# Stepwise mutation of a nanobody against a DUF4362 domain-containing protein

Target, a Bacillaceae DUF4362 domain-containing protein (possibly one domain of it): MIKIKKTSKLLGTVDMHGDIENIDRFKKFINNFDKGQKDSIRVIRYTTEGDPVLRDLEYDGEAIISTFDTRRDKYGKGSINTATCESIEEVETAERTDYLLDDCENIADHTILVIWK

Starting nanobody (VHH): QVQLQESGGGLVQAGGSLRLSCAASERLSNRYKMGWFRQGPGKEREFAAAISRLGDYTYYADSVKGRFTISRDNDKNTVYLQMNSLKPDDTAVYYCAAGRWISSGGTLILLPGGYWGQGTQVTVSS

Predicted complex (target, then binder):
């Protein structure tokens, strides 16, 4: 059996310490999740040292599979964490909106993206 | 439009049991974590129990843990609250809720824009 990752469909969203490129792709992913429609996306965030950390999200119509890959983070040892989550929560304050994975098995980091106002 | 409707409330003796049901629209049941809040006489509404969208994770307030069991049947878009070993302090209006939830201060709260049922009265006499 071959597990095929949908990387050819990913239009990455890139968070450069709060300066977000291609946010419309992320909002499309959220909308597809809300509608029960399959989708996948890569979200790239940068550490303070400038190393990328990658999160691949695959929504299969029922659950969200998150693969969090820190192997390019030269500060730490790097790892891959794969988690299965039931939902994404949007938490809004006066300063920012956090998108968080929720109801998860085996998760190391719940934060998908932070959008500053 | 009514999107959440509770049933099963009533009067029961202390130590007894009740089962509440919350019928939800398919859209809400398929999209959201669901649960129950309660409001006793002269008290603020407080979290009681919640269950994740697919049903694999349950959450309970300390005051009901071990006595209440939440479950859901997604084929019927219905959430249940089995309440055992009831105490007079459990007397409250019980509200079904669906939406986006967050942990805050050791409890779960429902974020703005959530959906609420009309409530069902549970009265526990001593």
């Amino acid at each position: 059996m071959i597990k095929i990752k949908k990387t050819s469909k990913l239009l990455g969203t890139v968070d450069m310490h709060g300066d977000i490129e291609n946010i419309d792709r992320f909002k499309k992913f959220i909308n597809n999740f809300d509608k029960g429609q399959k989708d996948s996306i890569r979200v790239i965030r940068y550490t303070t040292e400038g190393d990328p950390v990658l999160r691949d999200l695959e929504y299969d119509g029922e659950a969200i599979i998150s693969t969090f890959d820190t192997r390019r983070d030269k500060y730490g040892k790097g790892s891959i964490n794969t988690a299965t989550c039931e939902s994404i929560e949007e938490v809004e304050t006066a300063e920012r909106t956090d998108y968080l994975l929720d109801d998860c098995e085996n998760i190391a980091d719940h934060t998908i993206l932070v959008i500053w106002k | 439009q009514v999107q959440l409707q509770e049933s099963g409330g009533g009067l029961v003796q202390a130590g007894g049991s009740l089962r509440l049901s919350c019928a939800a629209s398919e859209r809400l049941s398929n999209r959201y974590k669901m649960g129950w809040f309660r409001q006793g006489p002269g008290k603020e509404r407080e979290f009681a129990a919640a269950i994740s969208r697919l049903g694999d994770y349950t959450y309970y307030a300390d005051s009901v843990k071990g006595r209440f069991t939440i479950s859901r049947d997604n084929d019927k878009n219905t959430v249940y609250l089995q309440m055992n070993s009831l105490k007079p302090d459990d007397t409250a209006v019980y509200y079904c809720a669906a939406g986006r939830w967050i942990s805050s201060g050791g409890t779960l709260i429902l974020l703005p824009g959530g959906y609420w049922g009309q409530g069902t009265q549970v009265t526990v006499s001593s």

The target site is strongly acidic. The nanobody's CDR1 meets helical target residues F33 and D34, and its K33 forms salt bridges with target D102 and D103. CDR2 gathers around target E86, reaching loop residues E62 and D103 to E105, while CDR3 lies along the target strand from E89 to V91.

All structures and binding changes described here are model predictions, not experimental observations. Numbering is sequential along each chain and follows no antibody scheme. Every step mutates the nanobody and is compared with the parent sequence, the best design up to that point.

## Step 1: D56S and Y57F

In CDR2, D56 hydrogen-bonds through its backbone to target E86, placing like charges close together. Y57 packs on target E86, D103, C104 and E105 and hydrogen-bonds to the backbone of the last two.

The pair is expected to enhance affinity greatly and becomes the parent sequence. S56 keeps the backbone bond and adds a side-chain hydrogen bond to E86, while F57 retains the packing without the hydroxyl's bonds. Relief of charge repulsion is a plausible reason, although the two contributions are not separated.

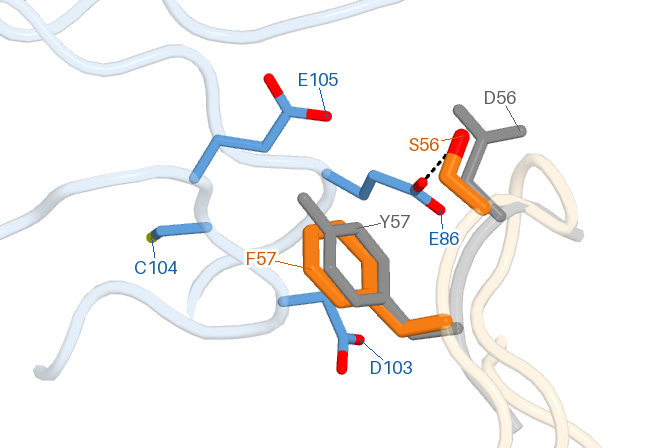
D56S and Y57F, with old side chains gray, new ones orange and target E86, D103, C104 and E105 blue. Here and below, any dashes link polar atoms that lie close in one sampled model; a bond that most other predictions lack is treated as absent in the text.

## Step 2: R100M

R100 in CDR3 forms salt bridges with target D34 and E90 and packs on E89.

Methionine is expected to enhance affinity and is carried forward. M100 packs on E89 and E90. Nanobody R31 regains the D34 salt bridge and F33 packing seen in the starting design, giving up a bond to the D34 backbone, and nanobody R53 now also packs on F33. Two arginines may have been competing for D34.

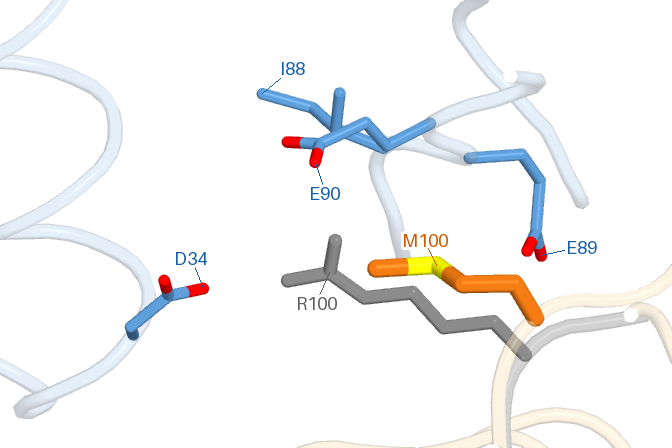
R100M beside target D34, I88, E89 and E90.

## Step 3: W101R

W101 in CDR3 makes a backbone hydrogen bond to target E89.

A large reduction in affinity is expected, so the parent sequence stands. R101 packs on target V91, but the backbone bond disappears, as does the packing of nanobody M100 on the strand. The tryptophan may hold CDR3 in a shape that fits there.

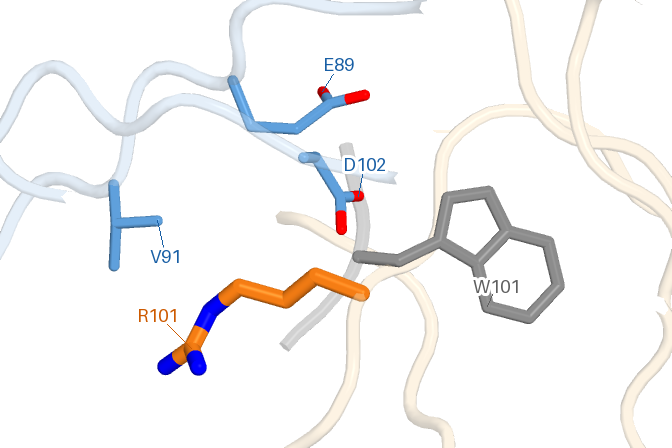
W101R near target E89, V91 and D102.

## Step 4: R53N and Y59D

In CDR2, R53 packs on target F33, hydrogen-bonds to the backbone of E62 and E86, and also binds E86 through its own backbone. Nanobody Y59 hydrogen-bonds to target D103.

Together these mutations are expected to reduce affinity sharply and are dropped. N53 only grazes E86, D59 has no stable contact, and the nanobody shifts, losing CDR3 contacts with target E89 and E90. Asparagine probably lacks the reach, and aspartate may be repelled by D103.

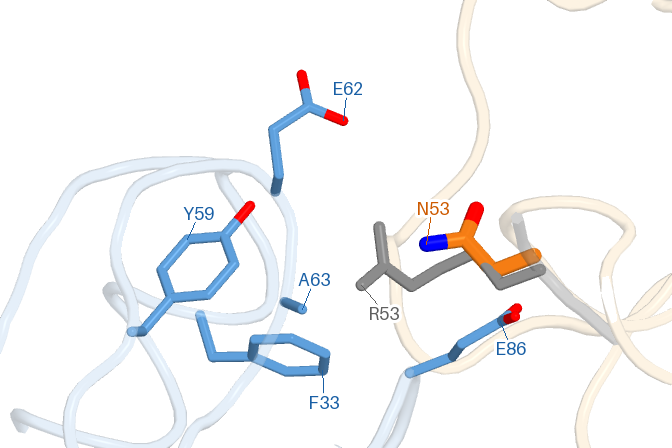
R53N with target F33, Y59, E62, A63 and E86.

## Step 5: R53I and L54A

R53 links target F33, E62 and E86. Its CDR2 neighbor L54 packs on target E62, A63 and E86, with a backbone hydrogen bond to E86.

Expected affinity is greatly reduced, and neither mutation is kept. No reliable bound arrangement emerges, so contacts cannot explain the result. Losing both arginine's hydrogen-bond donors and leucine's bulk may leave CDR2 poorly anchored.

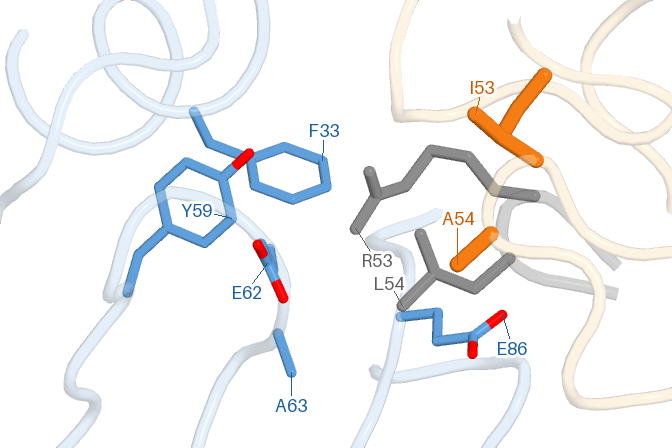
R53I and L54A with target F33, Y59, E62, A63 and E86.

## Step 6: F57Y and M100R

These mutations restore two starting residues. F57 packs on target E86 and D103 to E105, and M100 on target E89 and E90.

The double reversion is expected to reduce affinity substantially and is discarded. Y57 recovers its bonds to the target backbone. R100 hydrogen-bonds to the target I88 backbone and pairs with D34, while nanobody R31 loses its D34 salt bridge and F33 packing. This fits the proposed competition between arginines, though tyrosine may add to the cost.

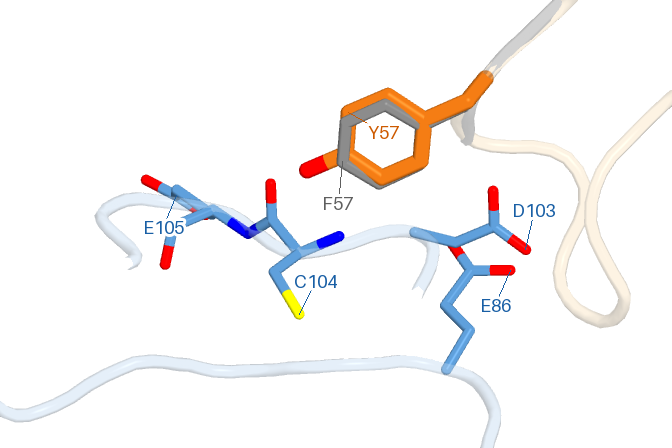
F57Y against target E86, D103, C104 and E105.

## Step 7: L54H

L54 rests against target E62, A63 and E86.

Histidine is expected to reduce affinity markedly, and leucine stays. The variant cannot be placed on the target with confidence. A rigid, polar ring may fit poorly here, but there are no dependable contacts to confirm this.

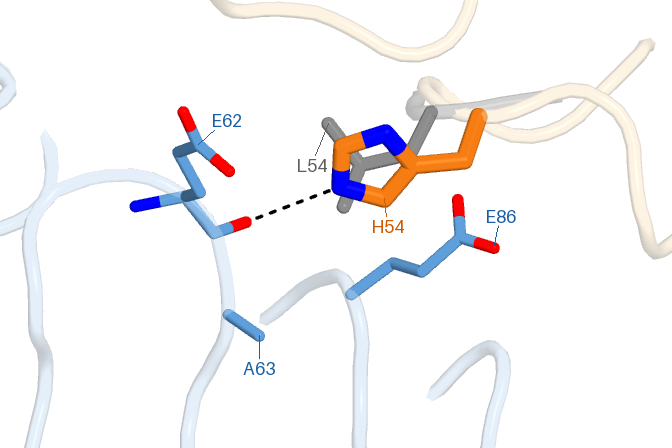
L54H near target E62, A63 and E86.

## Step 8: L54R and L111H

L54 in CDR2 packs on target E62, A63 and E86, and L111 in CDR3 on target V91.

This combination is expected to reduce affinity greatly and is not retained. R54 contacts only E86, and H111 merely brushes target E90. The nanobody moves, gaining other CDR3 contacts with the strand but losing those of R31 and R53 with target F33. Either leucine may be needed to seat the binder.

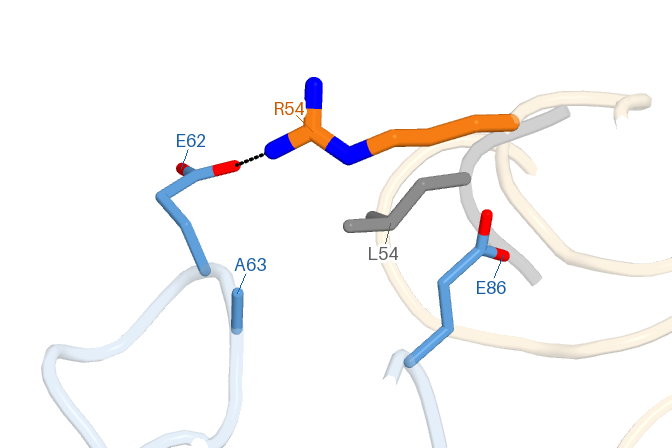
L54R near target E62, A63 and E86.

## Step 9: R31A and F57Y

R31 in CDR1 packs on target F33 and D34 and forms a salt bridge with D34. F57 covers target E86 and D103 to E105.

The expected result is a steep reduction in affinity, leaving the parent sequence in place. A31 makes only glancing contacts, although nanobody N30 moves onto F33 and D34. Y57 hydrogen-bonds to the E105 backbone. The missing salt bridge is a likely cost, but tyrosine may share responsibility.

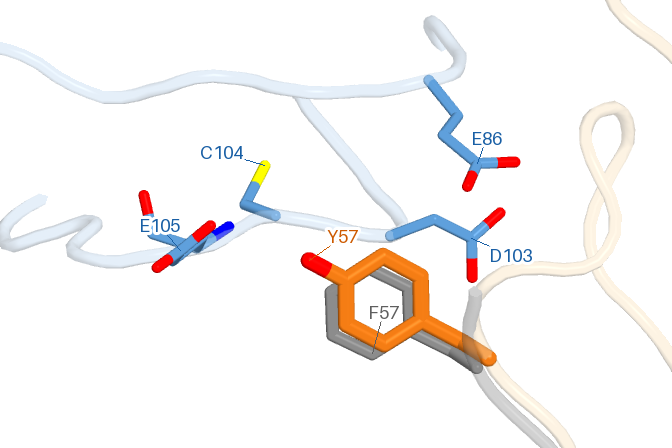
F57Y with target E86, D103, C104 and E105.

## Step 10: R53L

The R53 side chain packs on target F33 and bonds to the backbone of E62 and E86.

Leucine alone is expected to reduce affinity severely, so arginine remains. L53 keeps only its own backbone bond to E86. New contacts from nanobody N30 to target F33 and Y59 apparently do not compensate, suggesting that this position needs arginine's reach and hydrogen-bond donors.

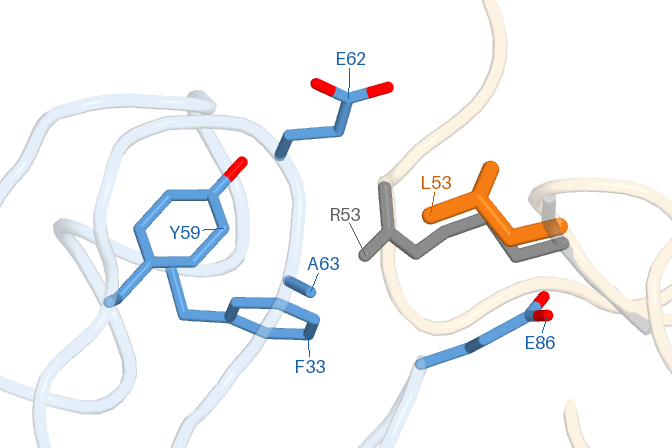
R53L among target F33, Y59, E62, A63 and E86.

## Step 11: R53K and L54I

These conservative mutations replace R53, which spans target F33, E62 and E86, and L54, which packs on target E62, A63 and E86.

Affinity is expected to be much reduced, and the pair is set aside. K53 still bonds to E86 but loses E62 and F33, while I54 loses A63. Nanobody R31 also loses its helix packing, and W101 its bond to target E89. Side-chain shape appears to matter beyond charge and hydrophobicity, at one position or both.

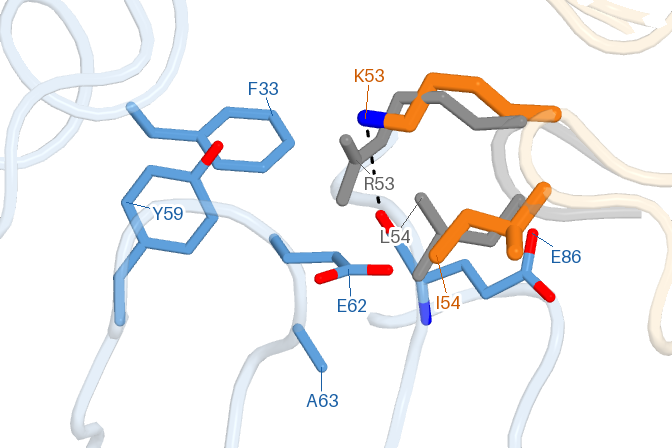
R53K and L54I with target F33, Y59, E62, A63 and E86.

## Step 12: R31K and S56Y

R31 engages target F33 and D34, and S56 hydrogen-bonds to target E86 through both backbone and side chain.

The pair is expected to reduce affinity and is not adopted. K31 scarcely reaches D34, and Y56 exchanges the side-chain bond for packing on E86. Packing on target F33, A63 and E90 is also lost elsewhere. Either lost polar interaction could contribute.

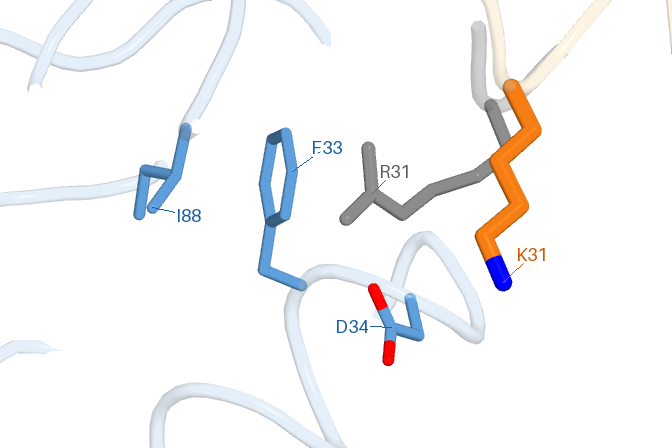
R31K beside target F33, D34 and I88.

## Step 13: R31W and S52D

R31 pairs with target D34 and packs on F33. S52 in CDR2 hydrogen-bonds to target E86 and packs on D103.

These mutations are expected to reduce affinity drastically, and the parent sequence is kept. No credible binding geometry is found. Aspartate between two acidic target residues may be repelled, and tryptophan cannot form a salt bridge, but neither effect is isolated.

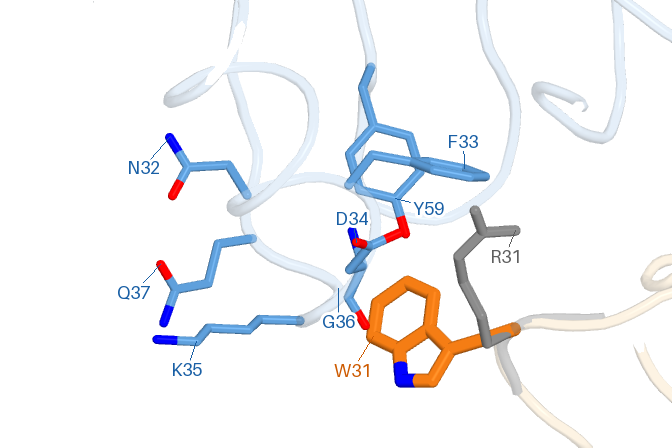
R31W, with the variant overlaid on the parent's pose, near target N32 to Q37 and Y59.

## Step 14: F57K and I102M

F57 lies across target E86 and D103 to E105, while I102 in CDR3 packs on target V91.

A strong reduction in affinity is expected, and both mutations are dropped. M102 still packs on V91. K57 packs on D103 and C104 and bonds to the C104 backbone, but loses E86 and E105 and forms no salt bridge. The loss of broad aromatic packing is the likelier cause, though this is not tested alone.

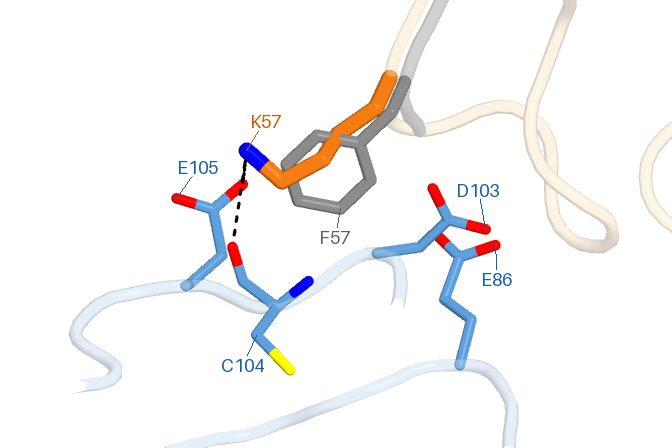
F57K against target E86, D103, C104 and E105.

## Step 15: M100H

M100 packs along target E89 and E90.

Histidine is expected to leave affinity essentially unchanged, so methionine is retained. H100 preserves the packing and adds hydrogen bonds to E89 and the E90 backbone. These may only repay the cost of stripping water from a polar ring.

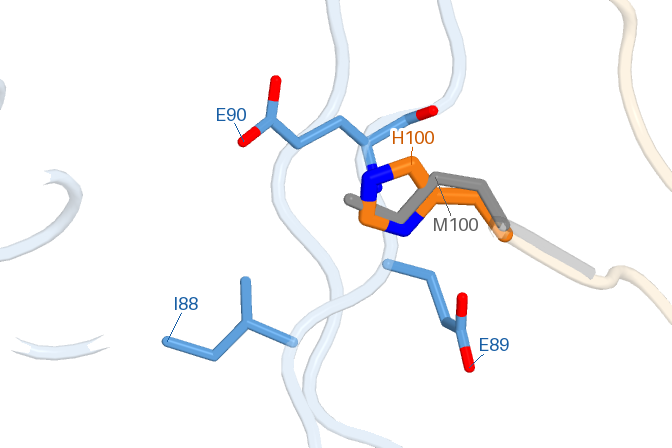
M100H beside target I88, E89 and E90.

## Step 16: Y59R and M100F

Nanobody Y59 hydrogen-bonds to target D103, and M100 lies on target E89 and E90.

Expected affinity is sharply reduced, and the parent sequence stands. The complex is too uncertain to assign contacts or a cause. Phenylalanine may be too bulky for the strand, or arginine may crowd nanobody K33, which already pairs with D103.

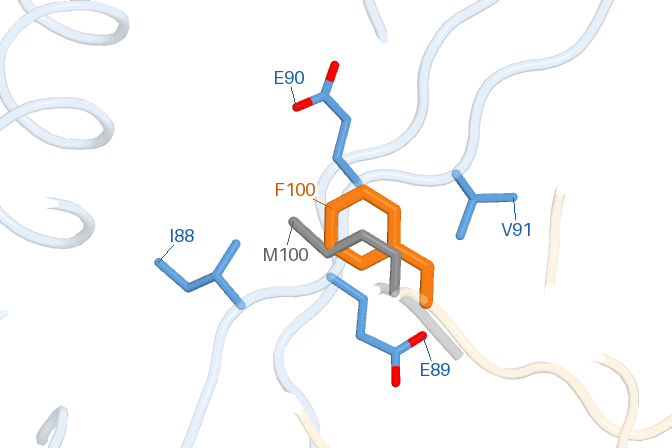
M100F with target I88, E89, E90 and V91.

## Step 17: I102V

I102 in CDR3 packs on target V91.

Little change in affinity is expected, and isoleucine stays. The shorter V102 makes no persistent target contact, which suggests that this packing contributes little.

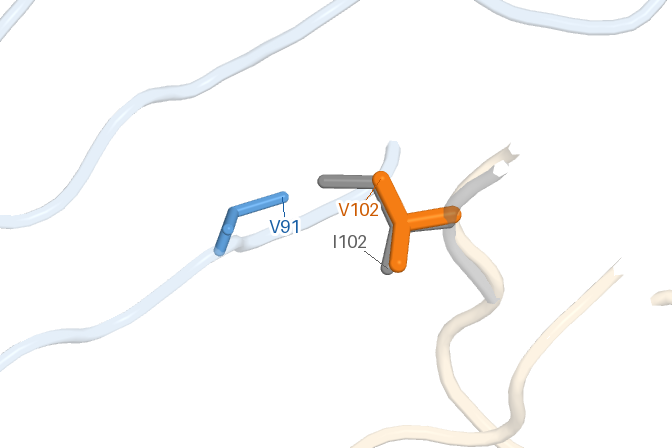
I102V near target V91.

## Step 18: R31Y

R31 packs on target F33 and D34 and forms a salt bridge with the latter.

Tyrosine is expected to reduce affinity greatly and is not kept. Y31 packs on target D34, K35 and G36, without the salt bridge or F33 contact. This single mutation suggests that aromatic packing cannot replace what arginine provides here.

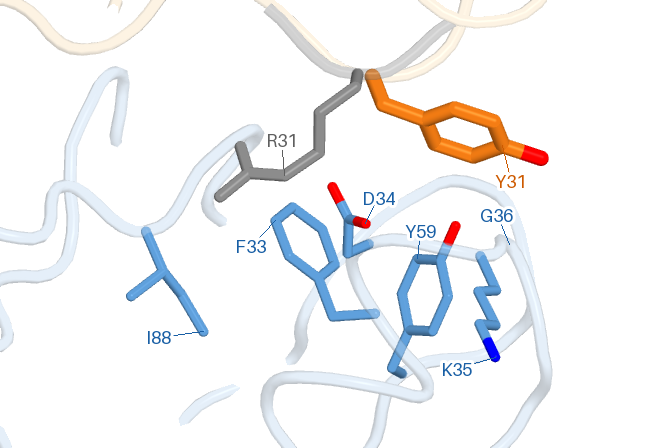
R31Y with target F33, D34, K35, G36, Y59 and I88.

## Final design and target preferences

The best design is the step 2 sequence, carrying D56S, Y57F and R100M. Its interface is modelled with confidence, and its expected affinity is far above that of the starting nanobody.

Final nanobody: QVQLQESGGGLVQAGGSLRLSCAASERLSNRYKMGWFRQGPGKEREFAAAISRLGSFTYYADSVKGRFTISRDNDKNTVYLQMNSLKPDDTAVYYCAAGMWISSGGTLILLPGGYWGQGTQVTVSS

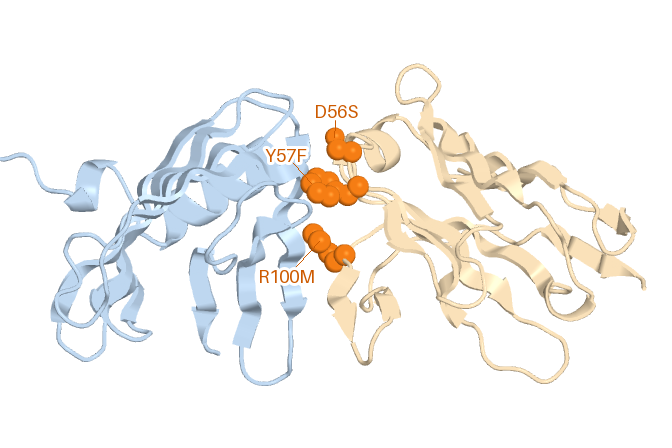
The final complex, with the target pale blue, the nanobody pale orange and the side chains that differ from the start as orange spheres.

The predictions favor a binder anchored by CDR2 around target E86. Nanobody position 53 calls for arginine, reaching the target backbone and F33, and position 54 for leucine. Small, neutral hydrogen-bonding residues at 52 and 56, phenylalanine at 57 and tyrosine at 59 complete this patch, although these were varied only in combinations. In CDR1, the predictions favor R31 paired with target D34. Nanobody K33 pairs with target D102 and D103 but was never varied.

In CDR3, methionine or histidine at 100 suits target E89 and E90, and tryptophan at 101 appears to support the backbone bond to E89. Position 102 accepts isoleucine or valine, while L111 covers target V91.

The predictions argue against acidic side chains near target E86 and D103, and against adding positive charge simply because the site is acidic. Arginine is favored at nanobody positions 31 and 53 but disfavored at 100 and 101, and extra hydrogen bonds or salt bridges are no guarantee of higher predicted affinity.